# Reading the interface between a minibinder and an Rrf2 regulator

The starting design is a 66-residue minibinder, two helices joined by a loop, lying against an Rrf2 family transcriptional regulator from Bacillota.

Target: MLQEYFNGKGKIYSVTIMQFTMTTDYALRIVTYLSQKGDVVTTSQLSNELQIPMNYIPKIIKNLKNKKIIYAIEGVKGGYRLAKKPKSITLLDVILATETTMSFNKCLETNGTCSKNCQDSCAIRKILESLQNDMIHQLEKVTFSDLINKEFRDNI

Starting design: DNREEIRELFRQSERMFMLLMIIYRLLKEQGEKSGGSMKLMFRILKPMKKLEELMEMLKKMMKKNN

Backbone model:
């Protein structure tokens, strides 16, 4: 099967927002890996095991540290580990650490007015807001314990 | 003029679509390791198709305003 999501349309998305999606993808993979290991993991291990270029790791780590998802251990035997148990970290937690604008659709209906000039875009905005809220609701219920535990994955 | 608003909605739709692709890939990879699949993986396909529809509509609106 060819890459249906990466045909002509998928290539455009890959080029346009590659850097954006790589940061989030790498963050999700790092937290998944740390959840599976349950121990201190070095930067070199993260790069080699997850195929993440070394120069991207500091930014991803900064984002995850700022949200208290991981912490750094200094020294020659240093590295990174989870700051919380996998069951206390949701998919949404990691996504929001790297996607500061995920739920950014600000509704301009403060006075209850929507001009006739934007009626079509207002309808699309409401649909997009509904999709975002539904996905936020689902993602906040899935923990990394659920993701890595065989018994729970069939229930999410 | 609604052109900037339409472009912003397109970018937001594109971001959400790509985020759902990342989540779908993660769930698929974890399901394949265990020989199973995750129900959430199937639940995100419908929103992804809806986002594609919204992006097509927004593209048409951008061309009409030219």
């Amino acid at each position: 099967m060819l890459q249906e999501y990466f045909n002509g349309k998928g290539k455009i998305y890959s080029v346009t927002i590659m850097q954006f999606t790589m940061t989030t993808d790498y963050a999700l993979r790092i937290v998944t890996y740390l959840s599976q290991k349950g121990d201190v993991v070095t930067t070199s291990q993260l790069s080699n095991e997850l195929q993440i270029p070394m120069n991207y790791i500091p930014k991803i780590i900064k984002n995850l540290k700022n949200k208290k998802i991981i912490y750094a251990i200094e020294g020659v035997k240093g590295g990174y580990r989870l700051a919380k148990k996998p069951k206390s970290i949701t998919l949404l937690d990691v996504i929001l650490a790297t996607e500061t604008t995920m739920s950014f659709n600000k509704c301009l209906e403060t006075n209850g007015t929507c001009s006739k000039n934007c009626q079509d875009s207002c309808a699309i905005r409401k649909i997009l807001e509904s999709l975002q809220n539904d996905m936020i609701h689902q993602l906040e219920k899935v923990t990394f314990s659920d993701l890595i535990n065989k018994e729970f994955r069939d229930n999410i | 003029d609604n052109r900037e608003e339409i472009r912003e909605l397109f970018r937001q739709s594109e971001r959400m679509f790509m985020l759902l692709m990342i989540i779908y890939r993660l769930l698929k990879e974890q399901g394949e390791k265990s020989g199973g699949s995750m129900k959430l993986m199937f639940r995100i396909l419908k929103p992804m198709k809806k986002l594609e529809e919204l992006m097509e509509m927004l593209k048409k609106m951008m061309k009409k305003n030219n």

Binder helix 1 reaches target T21, I95 and L147, and forms salt bridges with target R125 and D25. Helix 2 follows a hydrophobic stripe of target I124, I127, L131 and M135.

However plausible they seem, all structures and binding effects here are computed, not measured. Each candidate is made from the best design so far and compared with it, and its substitutions, always in the binder, carry forward only where stated.

## Along both helices

Problem: What does K39→S + K50→R do in helix 2?

Solution: Predicted affinity is about the same. Serine hydrogen-bonds to target I156, which lysine only grazed, while arginine preserves the long side chain lying against target I127 and L131.

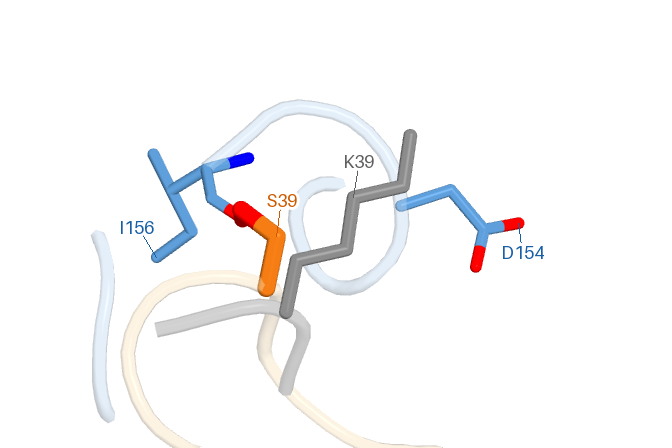
K39→S near target D154 and I156, with the old side chain gray, the new one orange and target residues blue. Dashes in these pictures mark polar contacts in a single prediction; the text follows the consensus of the predictions, so the two can differ.

Problem: How does helix 1 take M21→Q + L27→P?

Solution: Predicted affinity decreases sharply. Glutamine gives up methionine's contact with target Y5, and the binder shifts. The leucine hardly reached target L147, so proline may act by disrupting the helix backbone.

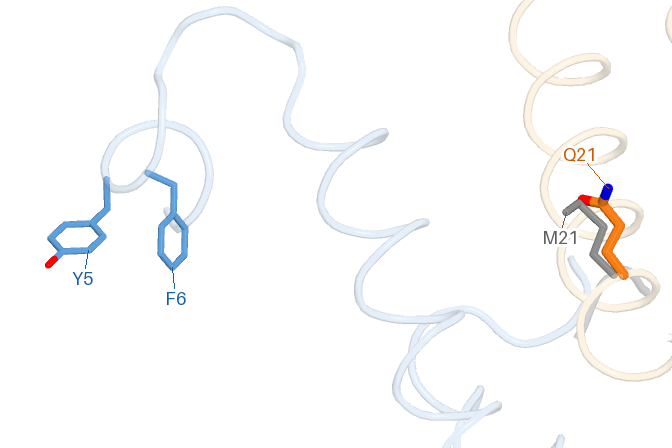
M21→Q beside target Y5 and F6.

Problem: What follows from L54→D + M57→F, late in helix 2?

Solution: The pair is expected to hurt greatly. Phenylalanine still meets target I124, but aspartate largely loses leucine's hold on target I124 and I127. Putting a charge on this hydrophobic stripe is probably costly.

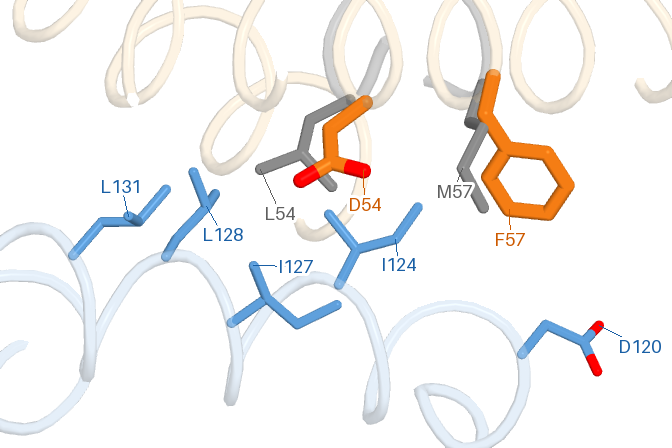
L54→D + M57→F with target I124, I127 and L128.

Problem: What about L26→I + L51→D, one in each helix?

Solution: Predicted affinity is far lower. The leucines met target L147 and L131, respectively, but this candidate cannot be placed reliably, so its contacts are unknown. Burying aspartate against target L131 is a plausible cause.

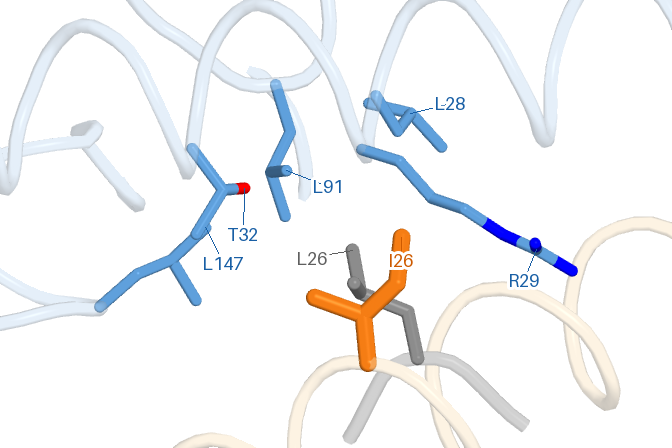
L26→I with target L28, L91 and L147.

## Helix 1 and the edges of the interface

Problem: Do the ends of helix 1 respond to N2→M + Q30→H?

Solution: Predicted affinity decreases. Histidine keeps the hydrogen bond to target Q36, but the backbone bond to target R153 disappears, as does asparagine's bond to target N117. Either polar loss could contribute.

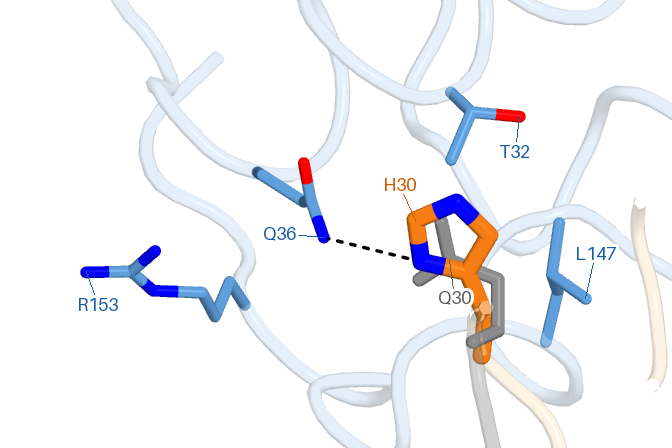
Q30→H among target T32, Q36, L147 and R153.

Problem: How does E14→R + M61→N fare, in helices 1 and 2?

Solution: It is expected to hurt. Arginine abandons glutamate's contacts with target Y13 and I17, and asparagine loses methionine's with target D120. Binder N2 also disengages, so the cost may be spread out.

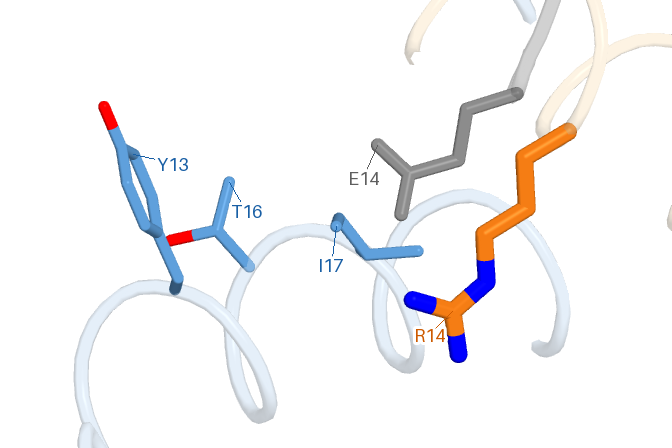
E14→R near target Y13 and I17.

Problem: What happens with L19→F + Q30→K in helix 1?

Solution: Predicted affinity is much lower. Position 19 trades target I95 for T24 and E99, and binder I23 loses target I95 too, suggesting the ring fits poorly. Lysine meets target T32, but position 30 forfeits its hydrogen bonds.

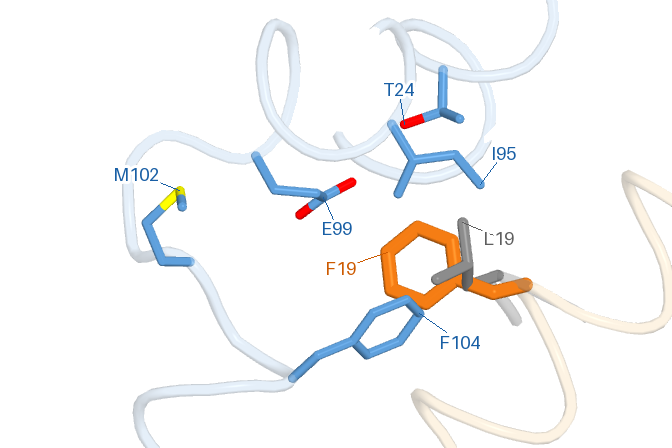
L19→F with target T24, I95 and E99.

Problem: And with R15→E + L26→F in the same helix?

Solution: Predicted affinity increases, and this becomes the best design so far. Where leucine met target L147, phenylalanine also reaches target L28 and L91, apparently filling a hydrophobic recess. Glutamate replaces a loosely engaged arginine and sits near like-charged target E99. The ring thus seems the likelier contributor, though neither substitution is tested alone.

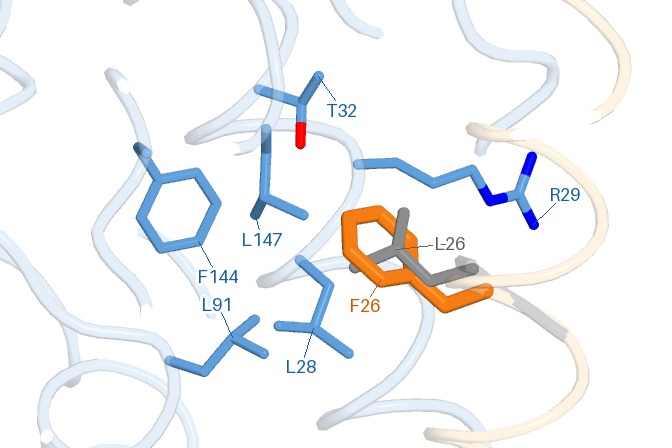
L26→F among target L28, L91 and L147.

Problem: With E15 and F26 carried forward, what does E5→T + Y24→M do in helix 1?

Solution: Predicted affinity is lower. Threonine loses glutamate's salt bridge to target R125 and hydrogen bond to target S121. The binder shifts, and methionine, unlike tyrosine, reaches target L2 and F6, seemingly without compensating.

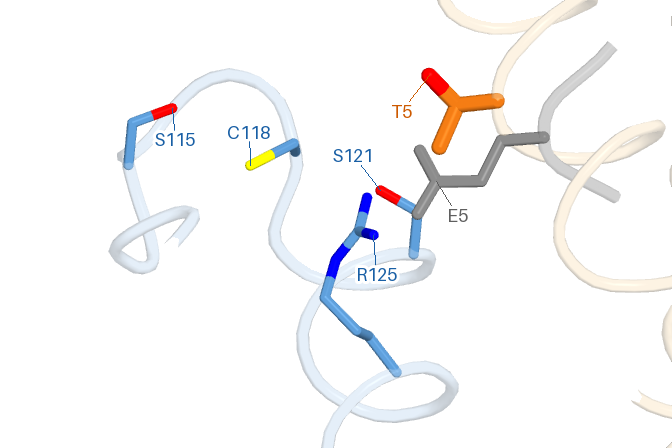
E5→T near target C118, S121 and R125.

## The middle of helix 1

Problem: What comes of shortening side chains with M16→V + R25→A?

Solution: The change is expected to hurt. Valine retains target Q132 but no longer reaches target L131, while alanine removes the salt bridge to target D25. Either loss might account for it.

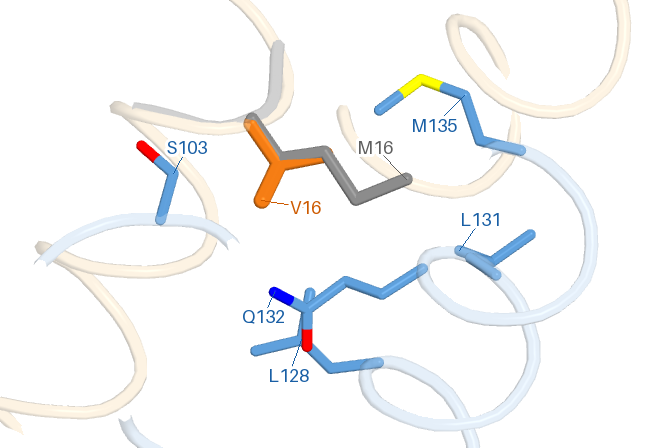
M16→V beside target L131, Q132 and M135.

Problem: How do the neighbouring substitutions M21→I + I22→T fare?

Solution: Predicted affinity holds roughly steady. Position 21 keeps target Y5 while losing L2, and position 22 keeps target T21 and D25 while losing T24. That fairly polar patch may accommodate threonine readily.

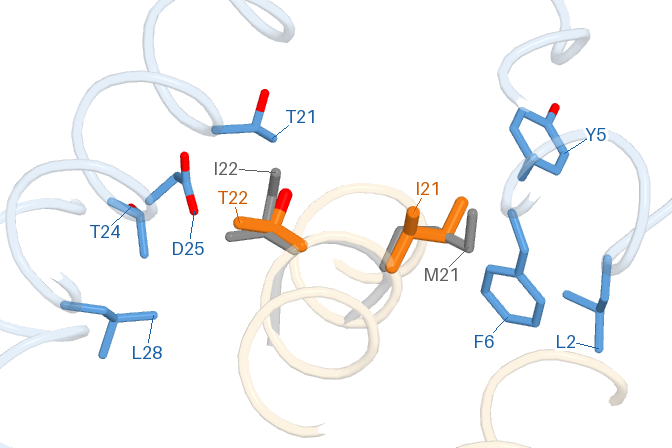
M21→I + I22→T with target Y5, T21 and D25.

Problem: What about N2→S + F17→R, at the tip and middle of this helix?

Solution: Little change in binding is expected. Asparagine was already only loosely engaged in this background. Arginine drops phenylalanine's contact with target Y5, which therefore looks dispensable.

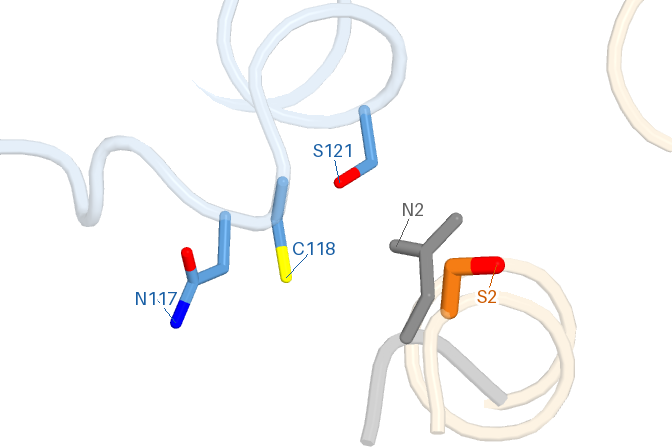
N2→S near target N117, C118 and S121.

Problem: Where does M18→E + I22→V leave the design?

Solution: Predicted affinity is essentially unchanged. Glutamate loses target F6 but stays against target Y13 and I17, adding a hydrogen bond to the tyrosine that may offset the loss. Valine, like threonine earlier, retains target T21 and D25.

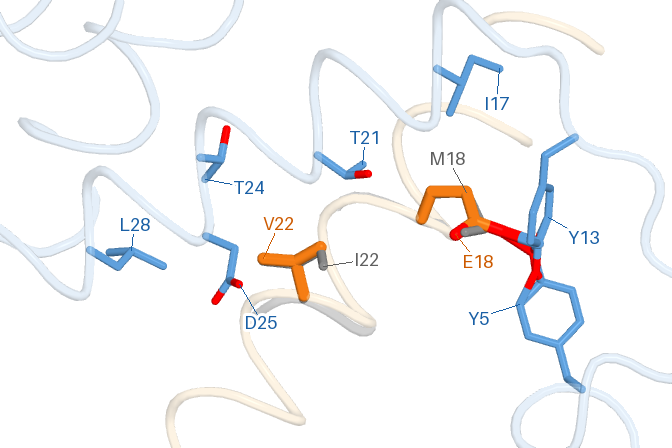
M18→E + I22→V with target Y13, I17, T21 and D25.

## The loop and its flanking helices

Problem: What does S34→E + L51→V do, in the loop and helix 2?

Solution: Predicted affinity decreases steeply. Glutamate turns a glancing contact with target R153 into a salt bridge, but valine scarcely reaches target L131, and binder M38 disengages. Together with the aspartate candidate, this suggests position 51 needs leucine's hydrophobic reach.

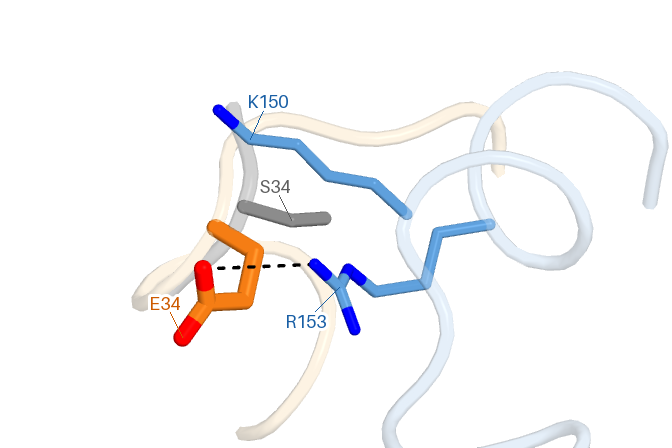
S34→E beside target K150 and R153.

Problem: How does M16→N + I23→V play out in helix 1?

Solution: It is expected to hurt. Position 16 exchanges target L131 and Q132 for M135, while position 23 keeps target L139 but loses I95. Shorter side chains probably leave this largely hydrophobic surface underfilled.

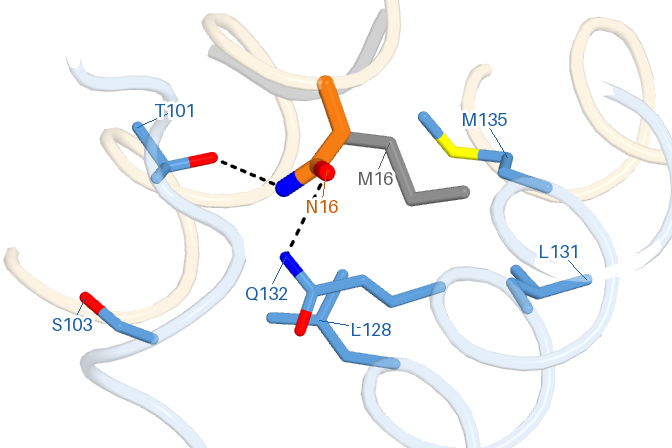
M16→N near target L131, Q132 and M135.

Problem: What is the effect of E8→Q + Y24→F, also in helix 1?

Solution: Predicted affinity stays about level. Neither position touches the target consistently, before or after, which fits the outcome.

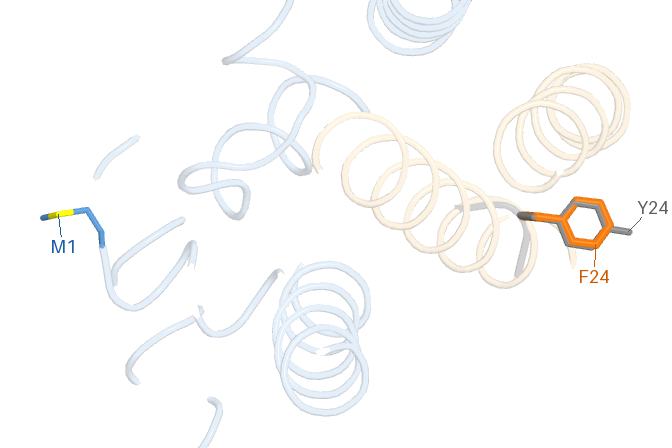
Y24→F with target M1.

Problem: What of S13→A + K39→R, one in each helix?

Solution: Predicted affinity is lower. Position 13 still only brushes target L128, and arginine keeps the backbone hydrogen bond to target I156 while adding packing there. Binder M38 and I44 each loosen, but the contacts offer no clear explanation.

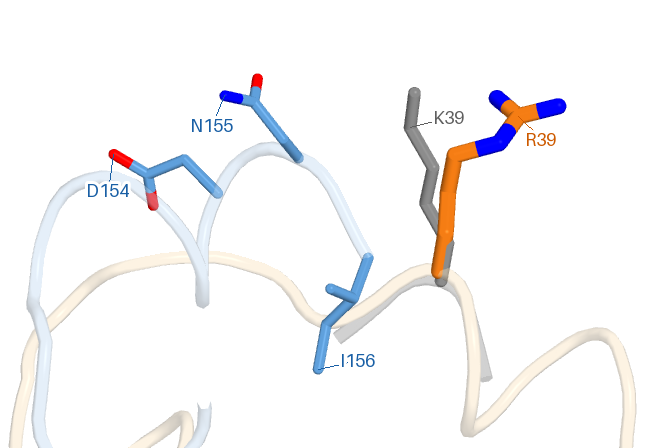
K39→R near target D154, N155 and I156.

Problem: How does helix 2 take G36→K + P47→I?

Solution: The pair is expected to help, and both substitutions are kept. Lysine forms a salt bridge with target D146, where glycine had no lasting contact. Isoleucine settles against target L131, D134 and M135, a surface proline only skimmed. The binder shifts, its L40 gaining target L139 and V142 as its M38 disengages. Replacing glycine and proline may also steady the helix, though the two contributions cannot be separated.

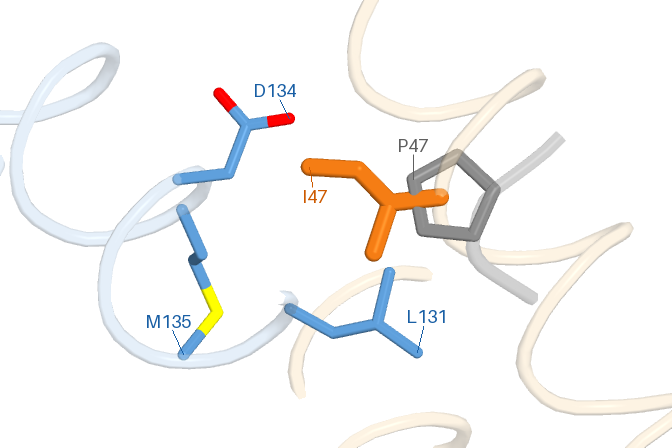
P47→I with target L131, D134 and M135.

## The interface as a whole

The best design overall carries R15→E + L26→F + G36→K + P47→I, with a confidently modelled interface and higher predicted affinity than the start.

Final design: DNREEIRELFRQSEEMFMLLMIIYRFLKEQGEKSGKSMKLMFRILKIMKKLEELMEMLKKMMKKNN

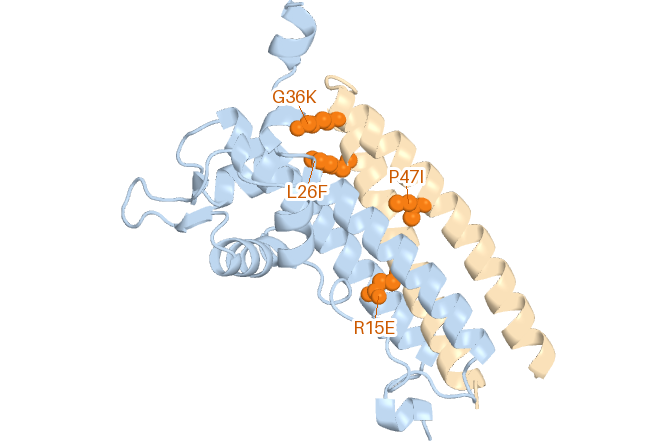
The final complex, with the target pale blue, the binder pale orange and side chains that differ from the start as orange spheres.

What does this target want? Since substitutions come in pairs, single-position preferences are inferences. The predictions favor hydrophobic side chains with enough reach at binder I47, L51 and L54, along the stripe from target I124 to M135. In helix 1 they favor M16 against target L131, aliphatic L19 and I23 against target I95, and an aromatic ring at position 26 beside target L28 and L147. Around this core they favor complementary charges, binder E5 with target R125 and binder K36 with target D146.

Binder positions 17, 18 and 22 appear more forgiving. The predictions argue against charging or shortening the core side chains, placing a bulky ring at position 19, or putting proline within either helix.